The target was a DUF3310 domain-containing protein.

Target sequence: MNYSMNGTEQENALMPKDNVNHPDHYTQGGVECIDAITAATVNKTGIEAVCVANVIKYLWRYELKNGEEDVRKAQWYLNRLVAELEKQHESGN

Starting minibinder sequence: MSKKEKIKAAIKEFAEELNEVAKSLYEKGLLKEPLEIKDTENVTIEELTNAYLKIEDELMEGGYLKEFDEVEDKYMDKLIEIYKELNQ

All structures and effects on binding described here were computed, not measured.

The first design carried G63A, at a binder loop glycine with no steady target contact. The variant was predicted to bind less strongly than the starting design. It could not be placed reliably on the target. The contacts did not explain this, though the loop may need glycine's backbone freedom.

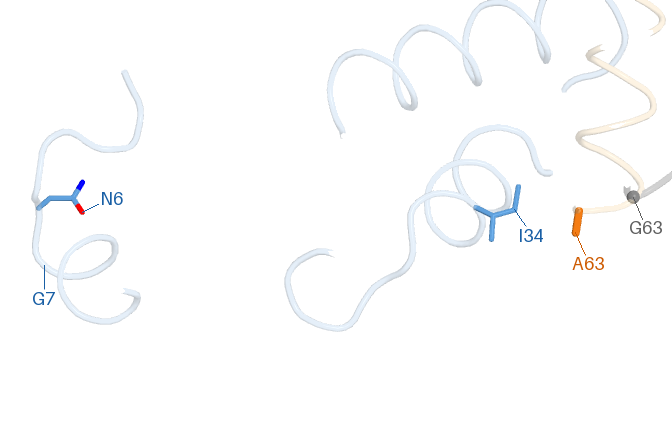
G63A is shown near target Asn6, Gly7 and Ile34, with the old residue gray, the new one orange and target residues blue. These views use one predicted model apiece and draw its polar contacts as dashes; the text goes by what most predictions agree on, which may be fewer bonds.

E56L replaced a glutamate in the binder's second helix that lay against target Val50 and hydrogen-bonded to Asn54. The computed verdict on binding was unfavorable. No dependable binding mode emerged, perhaps because leucine's side chain cannot form that hydrogen bond.

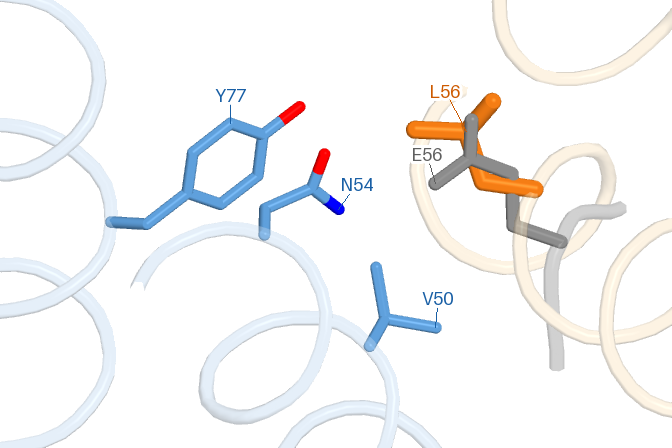
E56L is shown with target Val50, Asn54 and Tyr77.

E56F+G62L changed the same glutamate along with binder Gly62, which had no regular target partner. Predicted binding dropped. The binder's placement became uncertain. Phenylalanine also lacks a polar group for target Asn54, although G62L may have contributed.

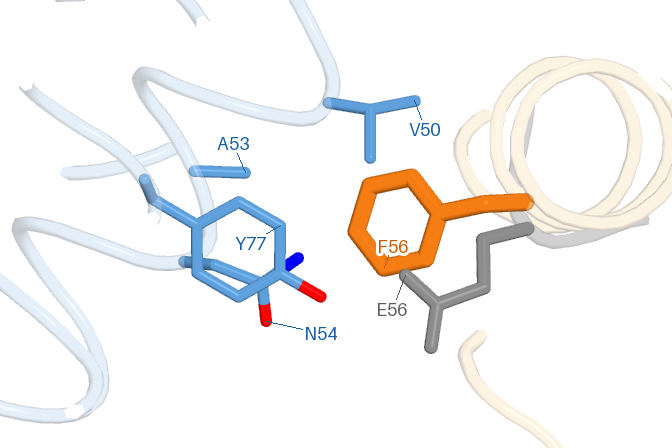
E56F is laid onto the earlier design's pose beside target Val50, Ala53, Asn54 and Tyr77.

L53K+E72L altered binder Leu53, which touched target Ile47, and Glu72 in the binder's third helix, which lay against target Asn54 and Lys57 and hydrogen-bonded to Tyr58 and Tyr77. The variant was predicted to bind far less strongly than the starting design. No reliable complex emerged. Either a charge at a hydrophobic contact or a nonpolar group at a polar site could have been responsible.

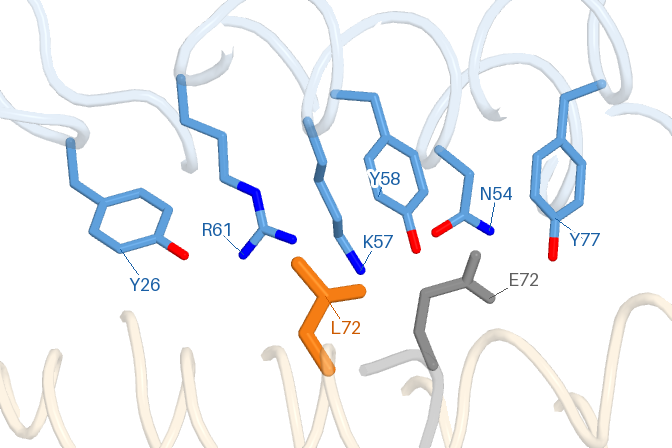
E72L is shown with target Asn54, Lys57, Tyr58 and Tyr77.

M60L replaced a second-helix methionine that rested on target Val50 and Ala53. The computed verdict was favorable, making this the best design so far. Leu60 met target Ala49 and Ala53, and binder Asp57 gained a hydrogen bond to the target's Gly46 backbone, while binder Asp69 lost its salt bridge to target Arg61. The less flexible leucine may have fitted this patch of small hydrophobic residues better.

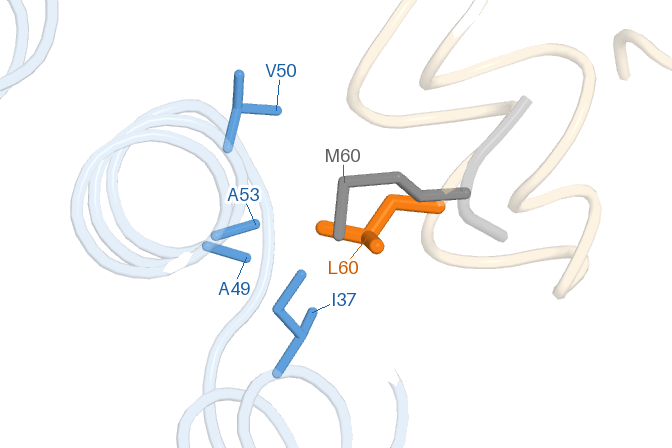
M60L is shown with target Ile37, Ala49, Val50 and Ala53.

E56Q+I80Q was added to M60L, changing the glutamate by target Val50 and Asn54 and an isoleucine on target Trp76. Predicted binding rose, and both substitutions were carried forward. Gln56 kept the old contacts and added a hydrogen bond to target Tyr77, whereas Gln80 only grazed the target. Binder Glu72 gained a salt bridge to target Lys57. A neutral amide plausibly suited position 56, but neither substitution was tested alone.

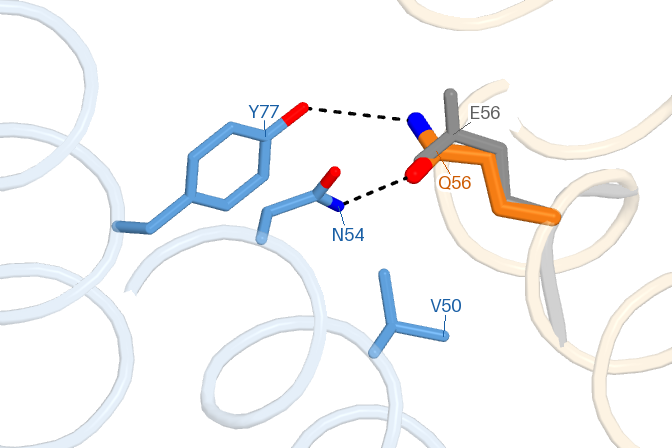
E56Q is shown with target Val50, Asn54 and Tyr77, the old binder laid onto the new pose.

D57V+D69Q+L79W replaced the aspartate bonded to target Gly46, an aspartate salt-bridged to target Lys57 and a leucine on target Trp76. The variant was expected to bind much less strongly than the best design so far. Val57 touched target Gly46, Ile47 and Val50, and binder Trp79 stayed on target Trp76, but Gln69 made only glancing contact. Binder Gln56 also lost its hydrogen bonds. The polar losses may have outweighed new contacts elsewhere.

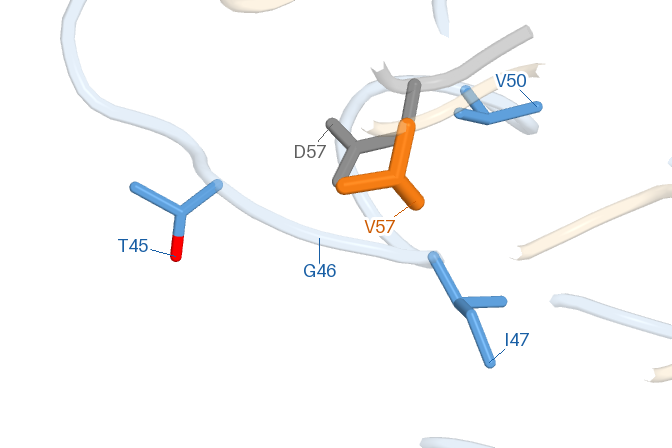
D57V is shown with target Thr45, Gly46, Ile47 and Val50.

D57L+Y64D+F68V changed binder Asp57, on target Gly46 and Val50, a loop tyrosine without steady contact, and a phenylalanine on target Ala53. The modelled verdict was strongly unfavorable. Leu57 retained only target Val50, Asp64 found no partner, and Val68 just brushed target Asn54 and Lys57. Losing the aromatic ring may have loosened the fit, though its share was unclear.

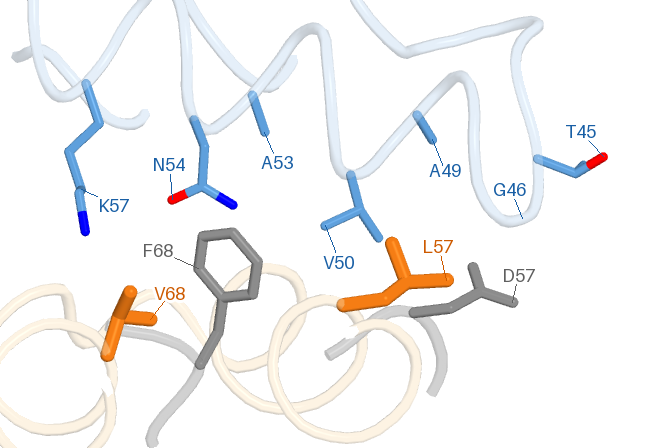
D57L and F68V are shown with target Gly46, Val50, Ala53, Asn54 and Lys57.

G63K+E72L replaced the loop glycine, now lightly touching target Thr8 and Glu9, and the glutamate bonded to target Lys57, Tyr58 and Tyr77. Predicted binding dropped sharply. Neither new residue held a target contact, and the binder shifted, probably in part because leucine could not replace the carboxylate's bonds.

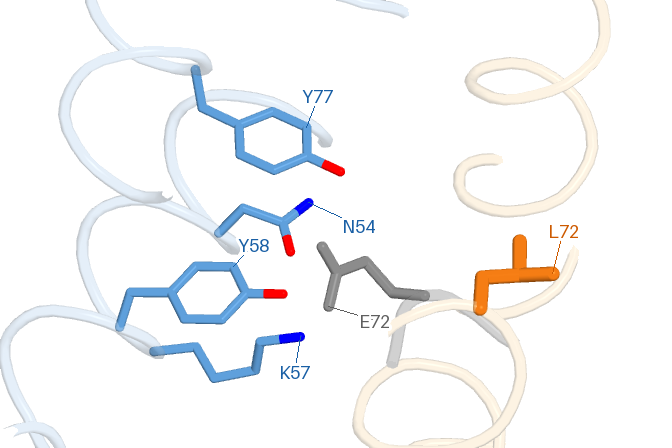
E72L is shown with target Asn54, Lys57, Tyr58 and Tyr77.

T49K+D73G+Y83M altered binder Thr49 and Tyr83, both against target Trp76, and binder Asp73, salt-bridged to target Lys57 and Arg61. The variant was predicted to bind far less strongly than the best design so far. None of the replacements engaged the target steadily. Lost charge pairing, lost packing and glycine's tendency to weaken helices were all plausible causes.

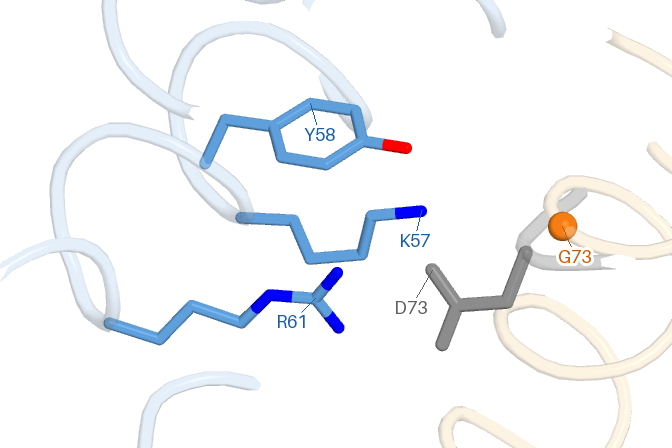
D73G is shown with target Lys57, Tyr58 and Arg61.

D57K+Y83I changed the aspartate on target Gly46 and Val50 and the tyrosine on target Trp76. The computed verdict was unfavorable. The lysine still touched Gly46 and the isoleucine Trp76, but binder Gln56 lost its hydrogen bonds to target Asn54 and Tyr77. A long, positive neighbor may have disturbed it.

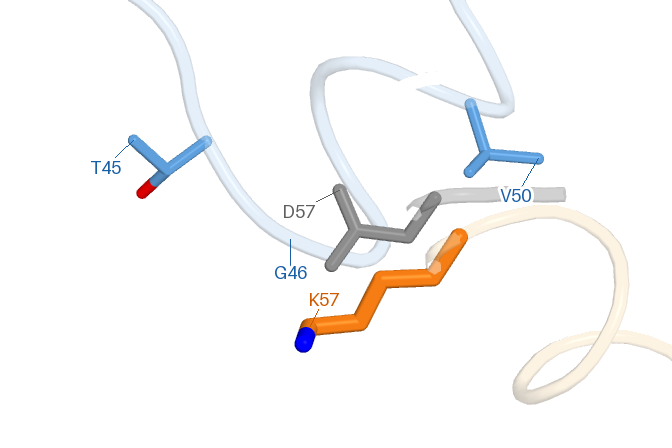
D57K is shown with target Thr45, Gly46 and Val50.

Y64W+E72M replaced the binder's unengaged loop tyrosine and the glutamate linking target Lys57, Tyr58 and Tyr77. Modelled binding fell steeply. The complex was too uncertain for contacts to be read, but methionine's lack of a carboxylate offered a likely explanation.

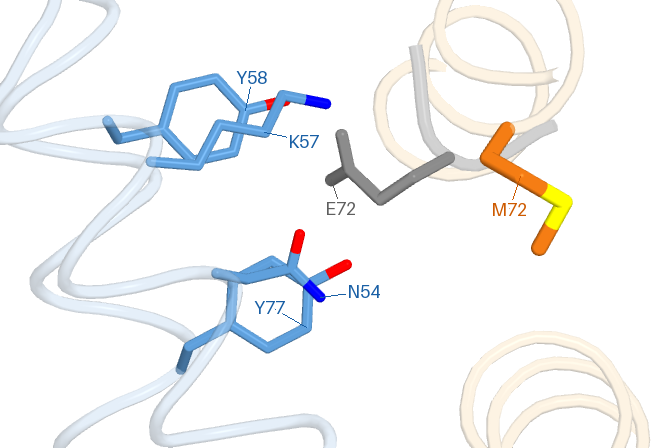
E72M is laid onto the earlier design's pose beside target Asn54, Lys57, Tyr58 and Tyr77.

E72M alone changed that same glutamate and left binder Tyr64 in place. The variant was predicted to bind far less strongly than the best design so far. Again no trustworthy placement emerged. This substitution was thus enough for a large loss, suggesting that similar length could not stand in for charge and hydrogen bonding.

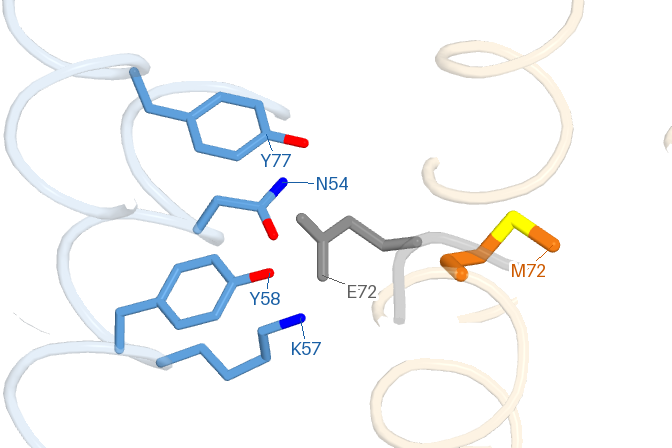
E72M is shown with target Asn54, Lys57, Tyr58 and Tyr77.

N50E+Y64N+L65D altered an asparagine hydrogen-bonded to target Arg80, the unengaged loop tyrosine, and a third-helix leucine on target Ile34. The computed verdict was strongly unfavorable. The binding mode was left unresolved. Aspartate would be a poor partner for hydrophobic Ile34, although its effect was not isolated.

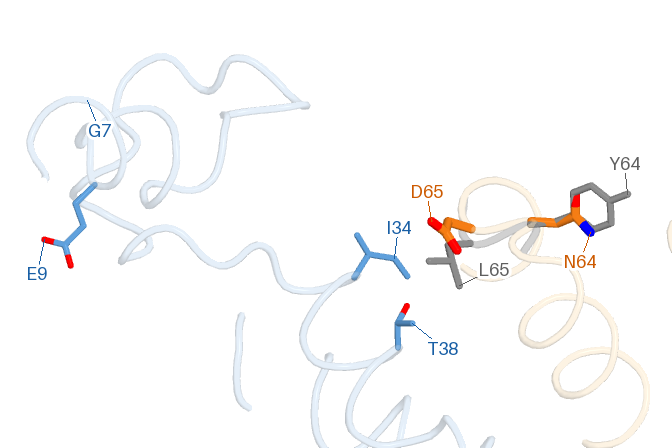
L65D and Y64N are shown with target Gly7, Glu9, Ile34 and Thr38.

K54V+D57A+Y83L changed a second-helix lysine without steady contact, the aspartate on target Gly46 and Val50, and the tyrosine on target Trp76. Predicted binding rose, and this became the best design so far. Val54 made no steady contact, Ala57 sat against target Gly46, and Leu83 against target Trp76. Hydrogen bonds to target Gly46, Lys57 and Arg80 were lost, so the contacts did not readily explain the gain. Small, helix-favoring alanine may have suited the close approach to the target's loop.

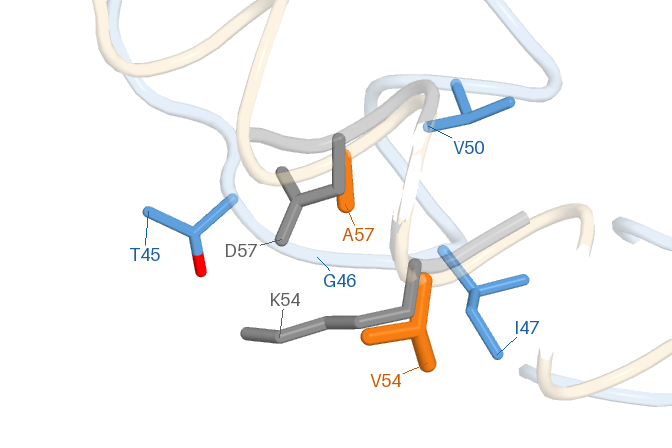
D57A and K54V are shown with target Thr45, Gly46, Ile47 and Val50.

On that new background, A57K+L60A+D69E replaced the alanine on target Gly46, the leucine on target Ala49 and the aspartate paired with target Lys57. The variant was expected to bind much less strongly than the best design so far. It could not be positioned with confidence. Added bulk and charge at binder position 57, reduced packing at 60 or a longer acid at 69 could each have contributed.

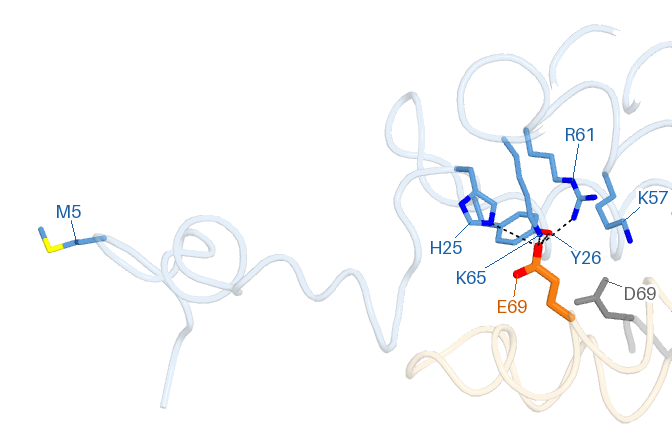
D69E is shown with target His25, Tyr26, Lys57 and Arg61.

E72L, on its own, replaced the glutamate that touched target Asn54 and bonded to Lys57, Tyr58 and Tyr77. The modelled verdict was strongly unfavorable. Leu72 kept no steady contact, and binder Phe68 left target Ala53. Binder Asp73 picked up a hydrogen bond to target Tyr58, apparently too little to compensate.

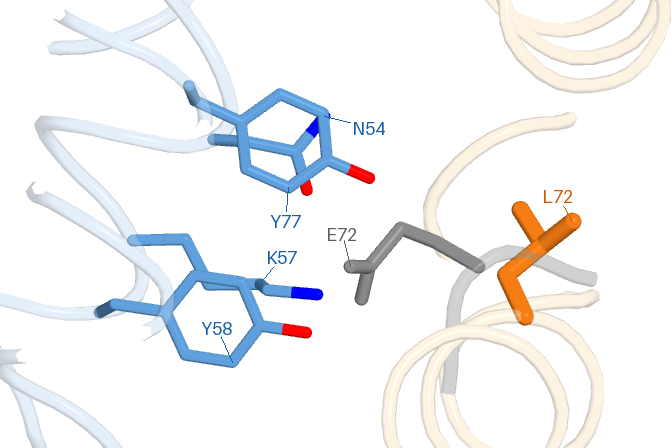
E72L is shown beside target Asn54, Lys57, Tyr58 and Tyr77.

The best design overall carried K54V+E56Q+D57A+M60L+I80Q+Y83L and was predicted to bind far more strongly than the starting design, with a confidently modelled interface.

Final sequence: MSKKEKIKAAIKEFAEELNEVAKSLYEKGLLKEPLEIKDTENVTIEELTNAYLVIQAELLEGGYLKEFDEVEDKYMDKLQEILKELNQ

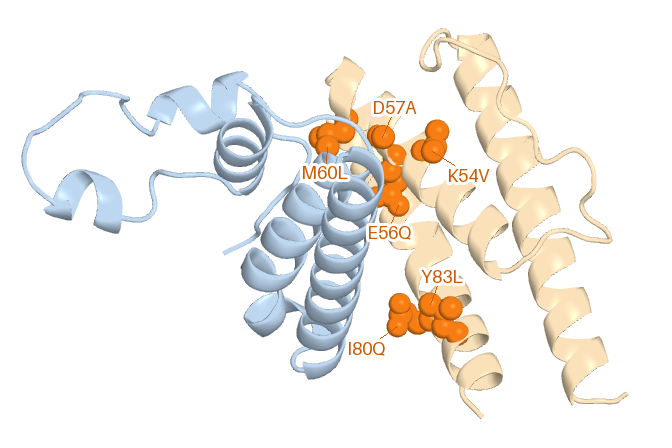
The whole final complex is shown with the target pale blue, the binder pale orange and side chains that differ from the start as orange spheres.

Against this target, the predictions favored an acidic face on the binder's third helix. The clearest requirement was Glu72, bonded to target Lys57, Tyr58 and Tyr77. Around it, binder Asp69, Asp73 and Asp77 paired with the basic patch of target Lys57, Arg61 and Lys73, though none was tested alone. On the second helix, the predictions favored leucine over methionine at 60, a hydrogen-bonding side chain such as glutamine at 56 and, more tentatively, a small residue at 57.

The preferred design also kept hydrophobic binder Leu53, Leu65 and Phe68 against target Ile47, Ile34 and Ala53, respectively, and surrounded target Trp76 with binder Thr49, Met76, Leu79, Gln80 and Leu83. The predictions argued against nonpolar replacements at binder positions 56 and 72 and against replacing Gly63. On the weaker evidence of combined substitutions, they also disfavored valine, leucine or lysine at 57, charges at the hydrophobic contacts, and removal of the acids at 69 and 73.